# Replacements in an antibody Fv against FhaB

The target was the FHA domain-containing protein FhaB, from Planctomycetota.

Target sequence: MAEYGQLVPTGGGDSISLKKDKLLVGRRESCDIVLRFANVSSQHALLTLEAGYWFCKDLGSRNGTKVENLRISRKRLDPGTVIAFAKHAYTVDYDPEALGAFGAPPPDDDHMEEVLRRGLMDRAGLSRRDDKDPFANRNLADDD

Starting Fv, numbered sequentially along each chain: VH: QITLKESGPTLVKPTQTLTLTCTVSGFSVSKDPVHWIRQPPGKALEWLGVIFFNDEKRYNAAFMSRLTITKDNSKNQVVLTMNNMDPVDTATYYCARTSRRGKSLAYWGQGTLVTVSS VL: DIQMTQSPSSLSASVGDRVTITCKASQDIGSYFAWYQQKPGKAPKLLIYDATKRATGVPDRFSGSGYGTDFTFTISSLQPEDIATYFCQQVYELPTTFGQGTKLEIK

Structure prediction before any mutation:
Amino acid sequence: MAEYGQLVPTGGGDSISLKKDKLLVGRRESCDIVLRFANVSSQHALLTLEAGYWFCKDLGSRNGTKVENLRISRKRLDPGTVIAFAKHAYTVDYDPEALGAFGAPPPDDDHMEEVLRRGLMDRAGLSRRDDKDPFANRNLADDD
Amino acid sequence: QITLKESGPTLVKPTQTLTLTCTVSGFSVSKDPVHWIRQPPGKALEWLGVIFFNDEKRYNAAFMSRLTITKDNSKNQVVLTMNNMDPVDTATYYCARTSRRGKSLAYWGQGTLVTVSS
Amino acid sequence: DIQMTQSPSSLSASVGDRVTITCKASQDIGSYFAWYQQKPGKAPKLLIYDATKRATGVPDRFSGSGYGTDFTFTISSLQPEDIATYFCQQVYELPTTFGQGTKLEIK
């Protein structure tokens, strides 16, 4: 049932129905969305429906989560955008208005945090000395 | 063909409860939100509230204490209930739906005039 | 709540005239904005959505422009059937709000 939308693989294959408003994505069989690939973390990302929009939060995955080829911590997924868990890419397909959206989309907190963090690192010259990307060290215990 | 039609009483006494029914055709209330809007004679339109596919509701704060919107998916109907009516609530009441591609109200019922008087 | 201030409140013009109506939002609403026509005793009819886009079946003489806080509605050549009240709406957030309207009459 595609009540809340679907993820459509960009390389072909079966689409994944979004059946609940909170979905754990990972390689572990207990996840709501099970991606059986070695480069996907056991608990890779969390999908949450908020005010009619899907959001993705990376859970400290080993190989990261990208939206439109940009690595994210937490990002609003607008319809038609491409999300990748490690290298496995999907087009996000849903209708926000049908799911409760009205007007301007809710703020993208991760986008603002990432822009601010980059600006501070660039101005201070710190971005290359300290590789303190909060996603680099997360979820290491679960990938095995 | 998408249509919406309001039905219910046209005369209500002060303090009584108004109940209006929006019956829709050409789309399903289980999939698309339905809005309620009113227009007092000679005045601007006022948005009252909306009900979404999953029975989630949003209400205008000005009416929130006396307003309830519900729906019946099997009958393809949305129901507006407004308690404690007052003569200032005299208005034409509309149900409406947005277009799938835009965020604006593309589909309106014909409206029903509700008069609140002693 | 976002206030929509519309001007003028009424307007009298001749057939063939260019008519301009303005609407100002109390905050930046981008293009989350619409124009409606309402004839007496009838439901509103959507004319312009996304500030600038004509709804299906709306004649080319109707147009909208603007972004942010200042919006303009234009009828390029007024026709007799255009007698109506015109009003704007912000669709940026709930509660969605409407202008008070501009009553358009033919001289």
């Amino acid at each position: 049932m595609a009540e809340y939308g679907q993820l459509v693989p960009t390389g072909g294959g079966d689409s994944i129905s979004l059946k609940k408003d909170k979905l754990l994505v990972g390689r572990r069989e207990s996840c709501d969305i099970v991606l059986r690939f070695a480069n996907v973390s056991s608990q890779h990302a969390l999908l949450t429906l908020e005010a009619g929009y899907w959001f993705c939060k990376d859970l400290g995955s080993r190989n990261g989560t990208k939206v439109e080829n940009l690595r994210i911590s937490r990002k609003r997924l607008d319809p038609g955008t491409v999300i990748a868990f490690a290298k496995h890419a999907y087009t996000v397909d849903y209708d926000p208005e049908a799911l409760g959206a009205f007007g301007a989309p809710p703020p993208d907190d991760d986008h603002m945090e990432e822009v601010l963090r980059r600006g501070l690192m660039d101005r201070a010259g710190l971005s290359r000395r300290d590789d303190k990307d909060p996603f680099a060290n997360r979820n290491l215990a679960d990938d095995d | 063909q998408i249509t919406l039609k309001e039905s219910g009483p046209t005369l209500v006494k002060p303090t009584q409860t108004l109940t209006l029914t929006c019956t829709v055709s050409g789309f399903s209330v289980s999939k698309d939100p339905v809005h309620w809007i009113r227009q007092p004679p000679g005045k601007a339109l006022e948005w009252l509230g909306v009900i979404f596919f999953n029975d989630e509701k949003r209400y205008n704060a000005a009416f929130m204490s006396r307003l309830t919107i519900t729906k019946d998916n099997s009958k393809n109907q949305v129901v507006l209930t407004m308690n404690n009516m007052d003569p200032v609530d005299t208005a034409t009441y509309y149900c409406a739906r947005t277009s799938r591609r835009g965020k604006s109200l593309a589909y309106w019922g014909q409206g029903t005039l509700v008069t609140v008087s002693s | 709540d976002i206030q929509m201030t519309q001007s003028p409140s009424s307007l009298s013009a001749s057939v063939g005239d260019r008519v301009t109506i303005t609407c100002k939002a109390s905050q930046d609403i981008g293009s989350y904005f619409a124009w409606y026509q309402q004839k007496p005793g009838k439901a509103p009819k959507l004319l312009i959505y996304d500030a600038t886009k004509r709804a299906t079946g709306v004649p080319d003489r109707f147009s909208g422009s603007g972004y942010g806080t200042d919006f303009t509605f234009t009828i390029s050549s007024l026709q007799p059937e255009d007698i109506a009240t015109y009003f704007c709406q912000q669709v940026y957030e709930l509660p969605t709000t409407f202008g008070q309207g501009t009553k358009l009459e033919i001289k």

Every binding verdict came from a predicted interface, with structures and outcomes alike computed rather than measured.

## Tryptophan in place of VL Tyr32

The modelled interface improved with tryptophan in place of VL Tyr32, in CDR-L1. Tyrosine had rested against target Gly103 and Ala104. Tryptophan kept both contacts and, in a shifted pose, also reached Pro105. Its broader ring probably covered more of this loop, whose compact residues left the backbone accessible. This variant became the incumbent, the best design so far and the base for further replacements.

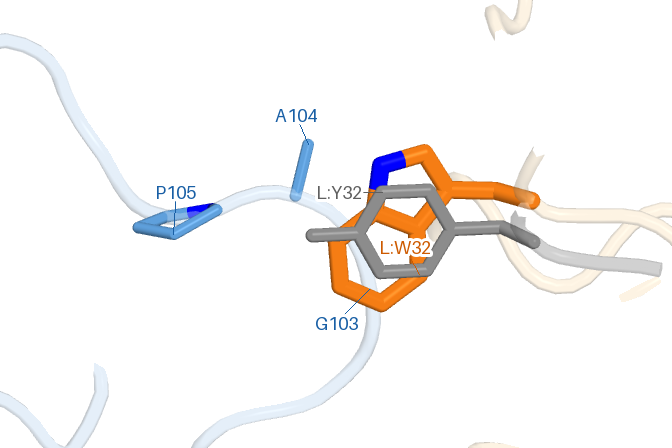
Tryptophan (orange) in place of VL Tyr32 (gray), with target Gly103, Ala104 and Pro105 (blue). Each close-up shows one of several predicted models, with close polar atoms joined by dashes; the text goes by what most predictions agree on, which may be fewer bonds.

## Aspartate in place of VL Leu94

Aspartate in place of VL Leu94, in CDR-L3, made the Fv far less likely to bind, by the model. Leucine had lain against target Phe102, whereas the variant could not be placed reliably. A short, charged side chain was presumably a poor partner for a nonpolar ring, since a carboxylate is costly to strip of water.

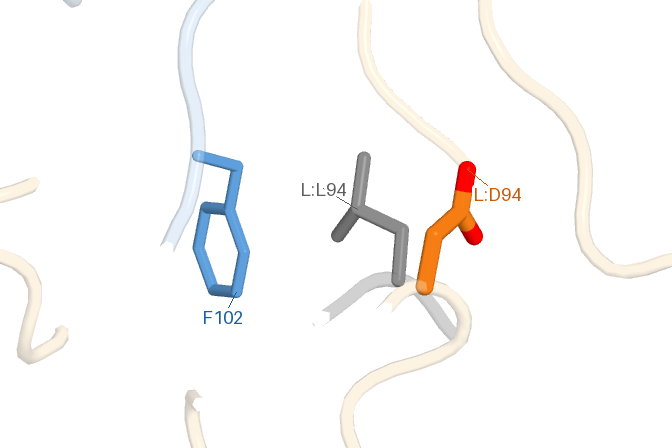
Aspartate in place of VL Leu94, overlaid on the earlier pose beside target Phe102.

## Isoleucine in place of VH His35

With isoleucine in place of VH His35, in CDR-H1, the modelled interface deteriorated sharply. Histidine had also touched target Phe102, and no dependable pose emerged without it. Hydrophobicity alone did not seem sufficient here: histidine's flat, polar ring may have offered a fit that a branched aliphatic group could not.

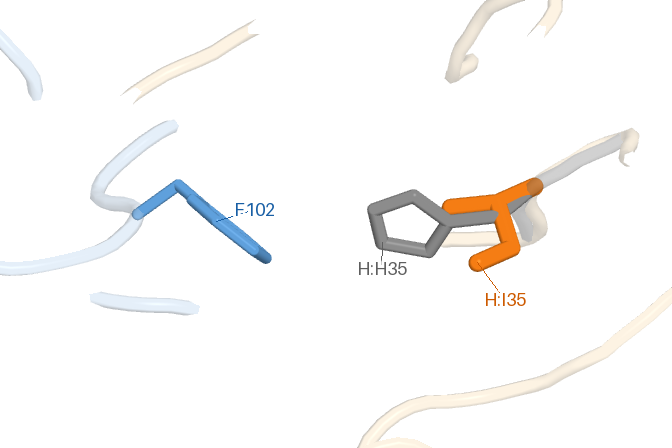
Isoleucine in place of VH His35, overlaid on the earlier pose beside target Phe102.

## Alanine in place of VH Pro33

The variant with alanine in place of VH Pro33, in CDR-H1, was less likely to bind, by the model. Proline had leaned on Glu97 and Ala98 in a target helix, while alanine held no consistent contact. The pose shifted, and a new contact between VL Tyr92 and target Arg129 did not compensate. Proline's ring may have supplied both packing surface and loop stiffness.

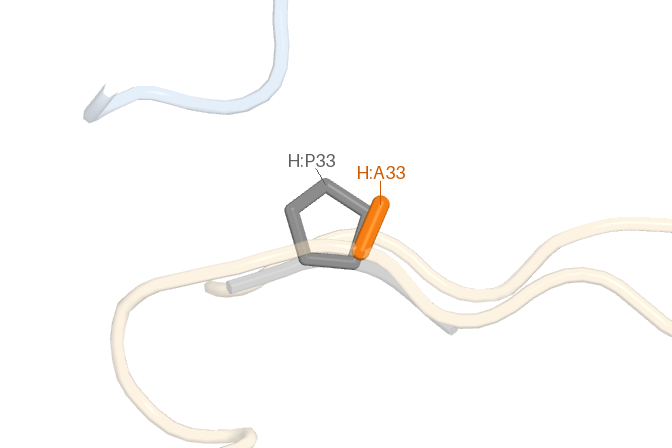
Alanine in place of VH Pro33, with the old binder overlaid on the new pose and no target residue near enough to draw.

## Isoleucine in place of VL Leu94

Isoleucine in place of VL Leu94 caused a large deterioration in the modelled interface. Leucine's contact with target Phe102 gave way to an uncertain pose. Because these side chains are nonpolar isomers, the result pointed to shape: isoleucine branches nearer the backbone and may have failed to present the same surface to the ring.

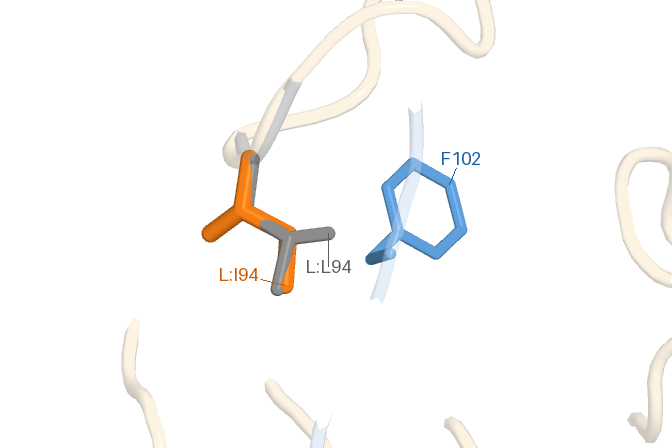
Isoleucine in place of VL Leu94, overlaid on the earlier pose beside target Phe102.

## Proline in place of VL Val91

By the model, binding became less likely with proline in place of VL Val91, in CDR-L3. Valine had been another partner of target Phe102, and the variant had no trustworthy placement. Proline restricts the backbone and removes an amide hydrogen, either of which could have distorted the loop.

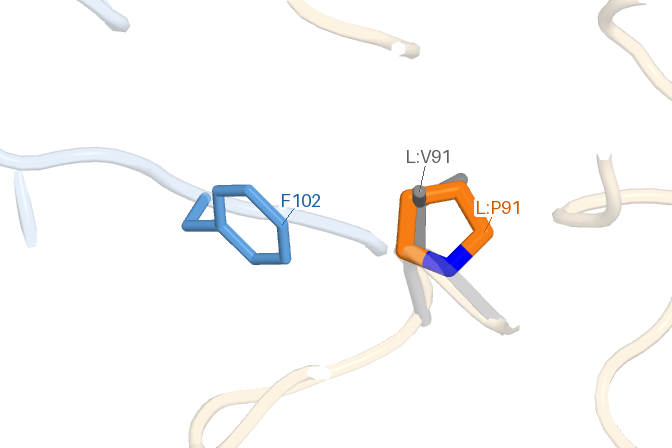
Proline in place of VL Val91, overlaid on the earlier pose beside target Phe102.

## Lysine in place of VL Leu94

Lysine in place of VL Leu94 left the Fv much less likely to bind, by the model. Where leucine had met target Phe102, the prediction again settled on no clear arrangement. Lysine has a long hydrocarbon stem, but its flexibility and charged tip probably made it a poor copy of leucine's forked, nonpolar end.

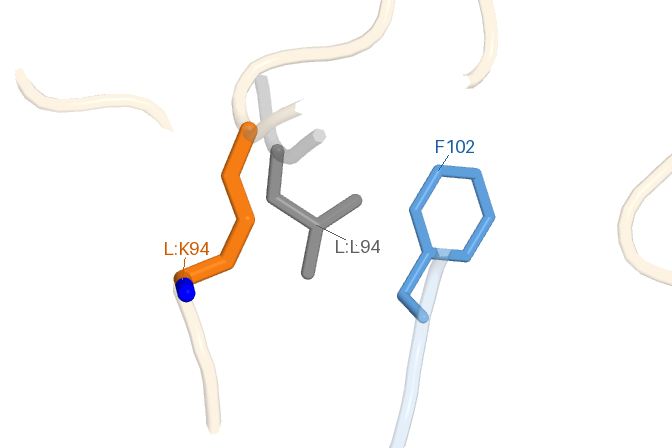
Lysine in place of VL Leu94, overlaid on the earlier pose beside target Phe102.

## Tryptophan in place of VH Phe52

Tryptophan in place of VH Phe52, in CDR-H2, greatly improved the modelled interface. Phenylalanine had contacted target Gly100. Tryptophan retained that contact, added Ala51 and formed a hydrogen bond to the Gly100 backbone. An indole offers more surface and an NH donor that phenylalanine lacks, which plausibly suited the exposed backbone at a glycine. The pose was also different, so the gain may not have been wholly local. This variant, carrying both tryptophans, became the incumbent.

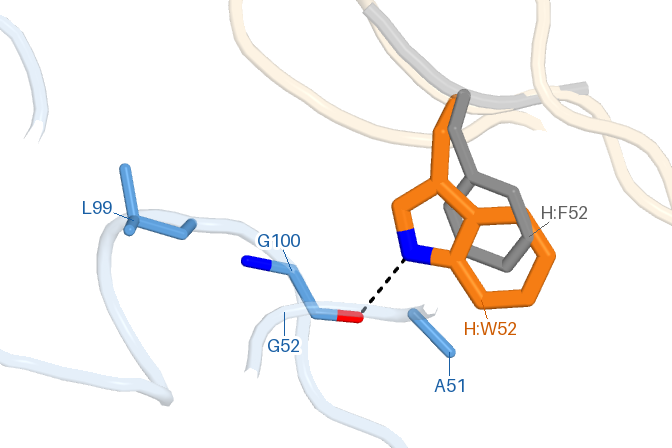
Tryptophan in place of VH Phe52, in the new pose with target Ala51, Gly52, Leu99 and Gly100.

## Tyrosine in place of VH Arg58

The modelled interface deteriorated severely with tyrosine in place of VH Arg58, in CDR-H2. Arginine had only grazed target Ala51, and tyrosine made similarly faint contacts with Glu50, Ala51 and Arg128. Meanwhile, the hydrogen bond from VH Trp52 moved from the backbone of target Gly100 to that of Leu99. The damage may therefore have been indirect, arising from a change in how the tryptophan sat.

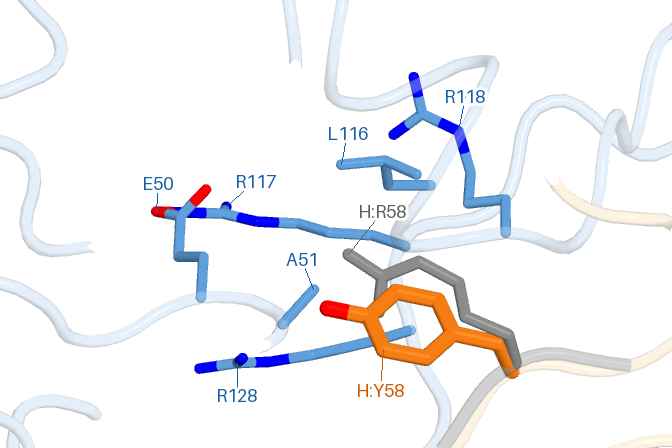
Tyrosine in place of VH Arg58, in the new pose with target residues including Glu50, Ala51 and Arg128.

## Valine in place of VL Leu94

With valine in place of VL Leu94, the modelled interface deteriorated. Like leucine, valine touched target Phe102, although the pose shifted. The shorter side chain probably fitted the ring less well. Together with the aspartate, isoleucine and lysine variants, this suggested that leucine's reach and branching mattered alongside its nonpolar character.

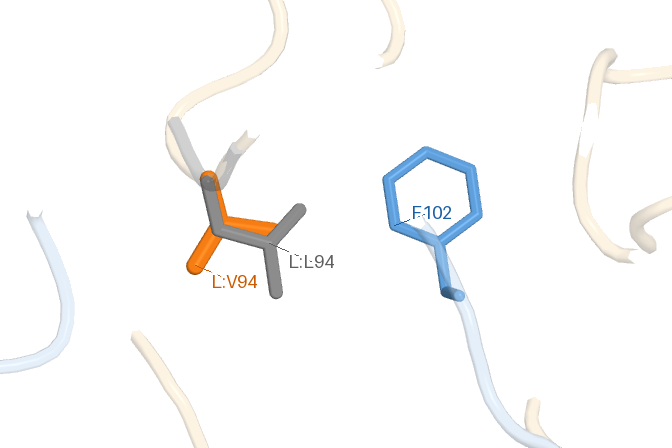
Valine in place of VL Leu94, in the new pose with target Phe102.

## Aspartate in place of VH Asn54

Aspartate in place of VH Asn54, in CDR-H2, made binding far less likely, by the model. Asparagine had sat against target Asp21 and hydrogen-bonded to it, but the variant yielded no reliable pose. Although nearly identical in size, aspartate lacked the amide donor and probably set one negative charge against another.

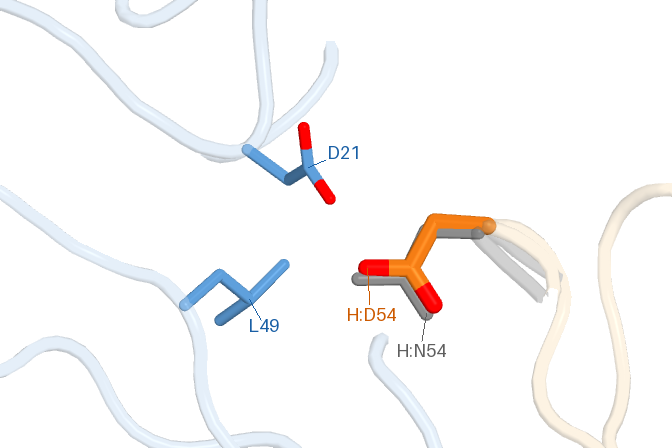
Aspartate in place of VH Asn54, overlaid on the earlier pose beside target Asp21 and Leu49.

## Tyrosine in place of VH Gly102

Tyrosine in place of VH Gly102, in CDR-H3, made the Fv more likely to bind, by the model. Glycine had made no persistent target contact, while tyrosine brushed target Phe135 in a shifted pose. The meeting of aromatic rings may have helped, though so light a touch did not fully explain the gain. The tyrosine joined both tryptophans in the new incumbent.

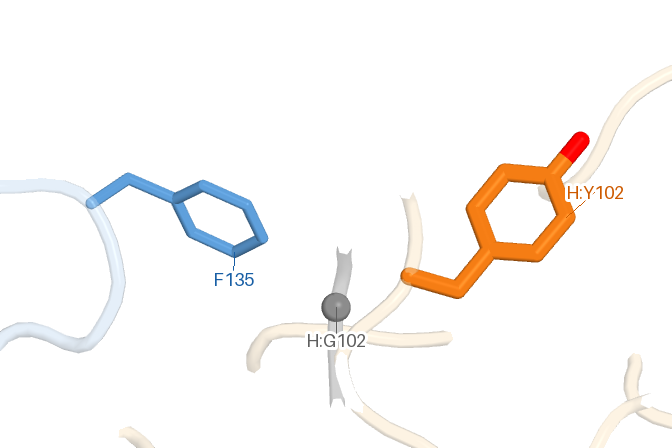
Tyrosine in place of VH Gly102, in the new pose with target Phe135.

## Leucine in place of VL Lys53

The modelled interface was about as good with leucine in place of VL Lys53, in CDR-L2. Lysine had skimmed target Phe135, and leucine found no regular partner, suggesting that the original contact contributed little. The incumbent kept its lysine.

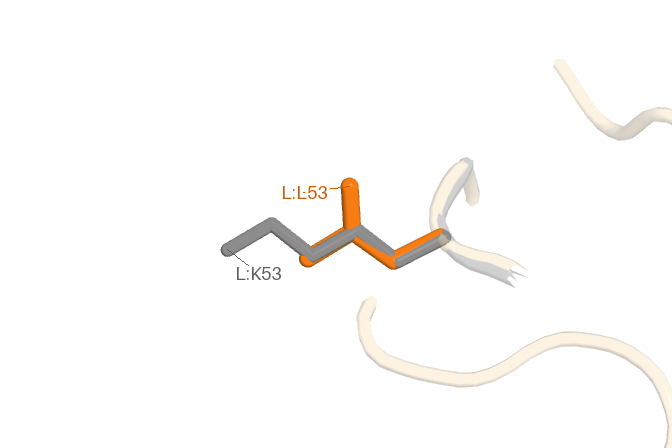
Leucine in place of VL Lys53, in the new pose with no target residue near enough to draw.

## Glycine in place of VH Asp32

Glycine in place of VH Asp32, in CDR-H1, caused the modelled interface to deteriorate. Aspartate had lacked a stable target contact, and glycine only lightly met target Ala98, but the surroundings rearranged. Target Glu97 gained a contact with VH Pro33 and hydrogen bonds with VH Thr98 and, through its backbone, VH Trp52. In exchange, VH Pro33 lost target Gly100, while VH Trp52 lost target Ala51 and its hydrogen bond to the Gly100 backbone. Flexible glycine may have loosened a loop that positioned these neighbours. The incumbent stood.

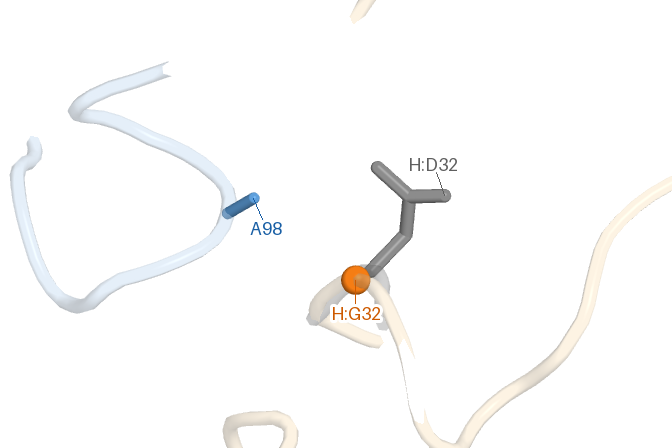
Glycine in place of VH Asp32, in the new pose with target Ala98.

## Aspartate in place of VH Ser99

Aspartate in place of VH Ser99, in CDR-H3, left the Fv about as likely to bind, by the model. Neither side chain engaged the target consistently, which may explain why the charge was tolerated. A new contact between VL Trp32 and target Asp133 brought no evident benefit, and the replacement was not kept.

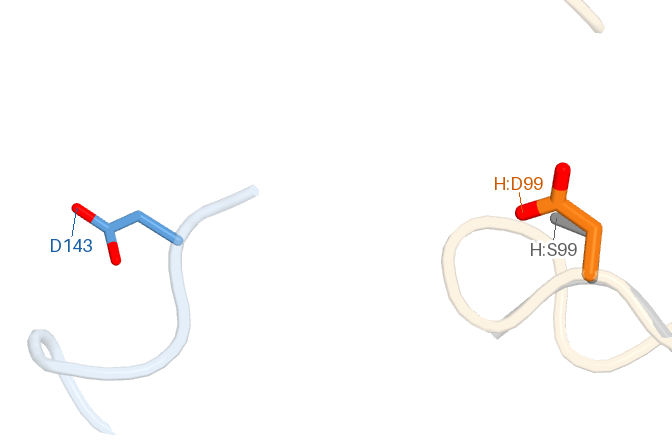
Aspartate in place of VH Ser99, with target Asp143.

## The final design and what FhaB wanted from a binder

The best design carried tryptophan in place of VL Tyr32, tryptophan in place of VH Phe52 and tyrosine in place of VH Gly102. By the model, it was far more likely to bind than the starting Fv, and its interface was predicted with confidence.

Final Fv: VH: QITLKESGPTLVKPTQTLTLTCTVSGFSVSKDPVHWIRQPPGKALEWLGVIWFNDEKRYNAAFMSRLTITKDNSKNQVVLTMNNMDPVDTATYYCARTSRRYKSLAYWGQGTLVTVSS VL: DIQMTQSPSSLSASVGDRVTITCKASQDIGSWFAWYQQKPGKAPKLLIYDATKRATGVPDRFSGSGYGTDFTFTISSLQPEDIATYFCQQVYELPTTFGQGTKLEIK

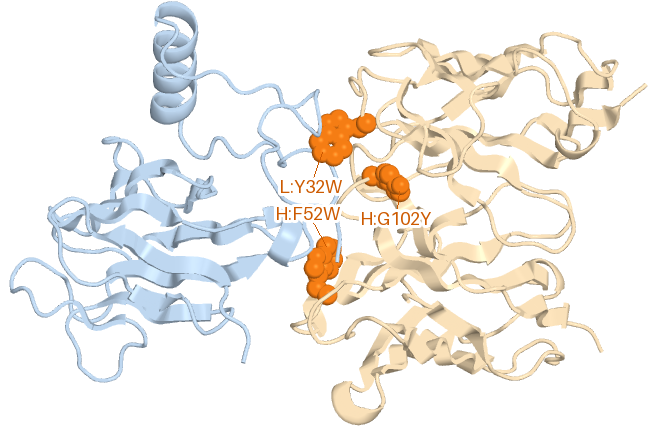
The whole final complex, with the target pale blue, the Fv pale orange and the replaced side chains as orange spheres.

The predictions favored a closely fitted pocket around target Phe102, formed by VH His35 and Thr98 with VL Val91, Leu94 and Thr96. Histidine at VH 35, valine at VL 91 and leucine at VL 94 beat every alternative tried. On either side, they favored tryptophan against the target's small loop residues: VH Trp52 covered Ala51 and hydrogen-bonded to the Gly100 backbone, while VL Trp32 covered Gly103 and Ala104. In the final complex, VL Trp32 also reached target Lys132 and Pro134 and hydrogen-bonded to the Asp131 backbone.

Further out, the predictions favored a neutral hydrogen-bond donor at VH 54, facing target Asp21, and tyrosine over glycine at VH 102, near target Phe135. Other modelled contacts went untested, including VH Phe53 against target Tyr4, Leu49 and Leu99, and salt bridges from VH Arg97 and Lys103 to target Asp144 and Glu97, respectively.

The predictions disfavored charge or altered shape around target Phe102, and a carboxylate facing target Asp21. They also favored retaining VH Asp32, Pro33 and Arg58, where even residues with little direct contact appeared to support the interface.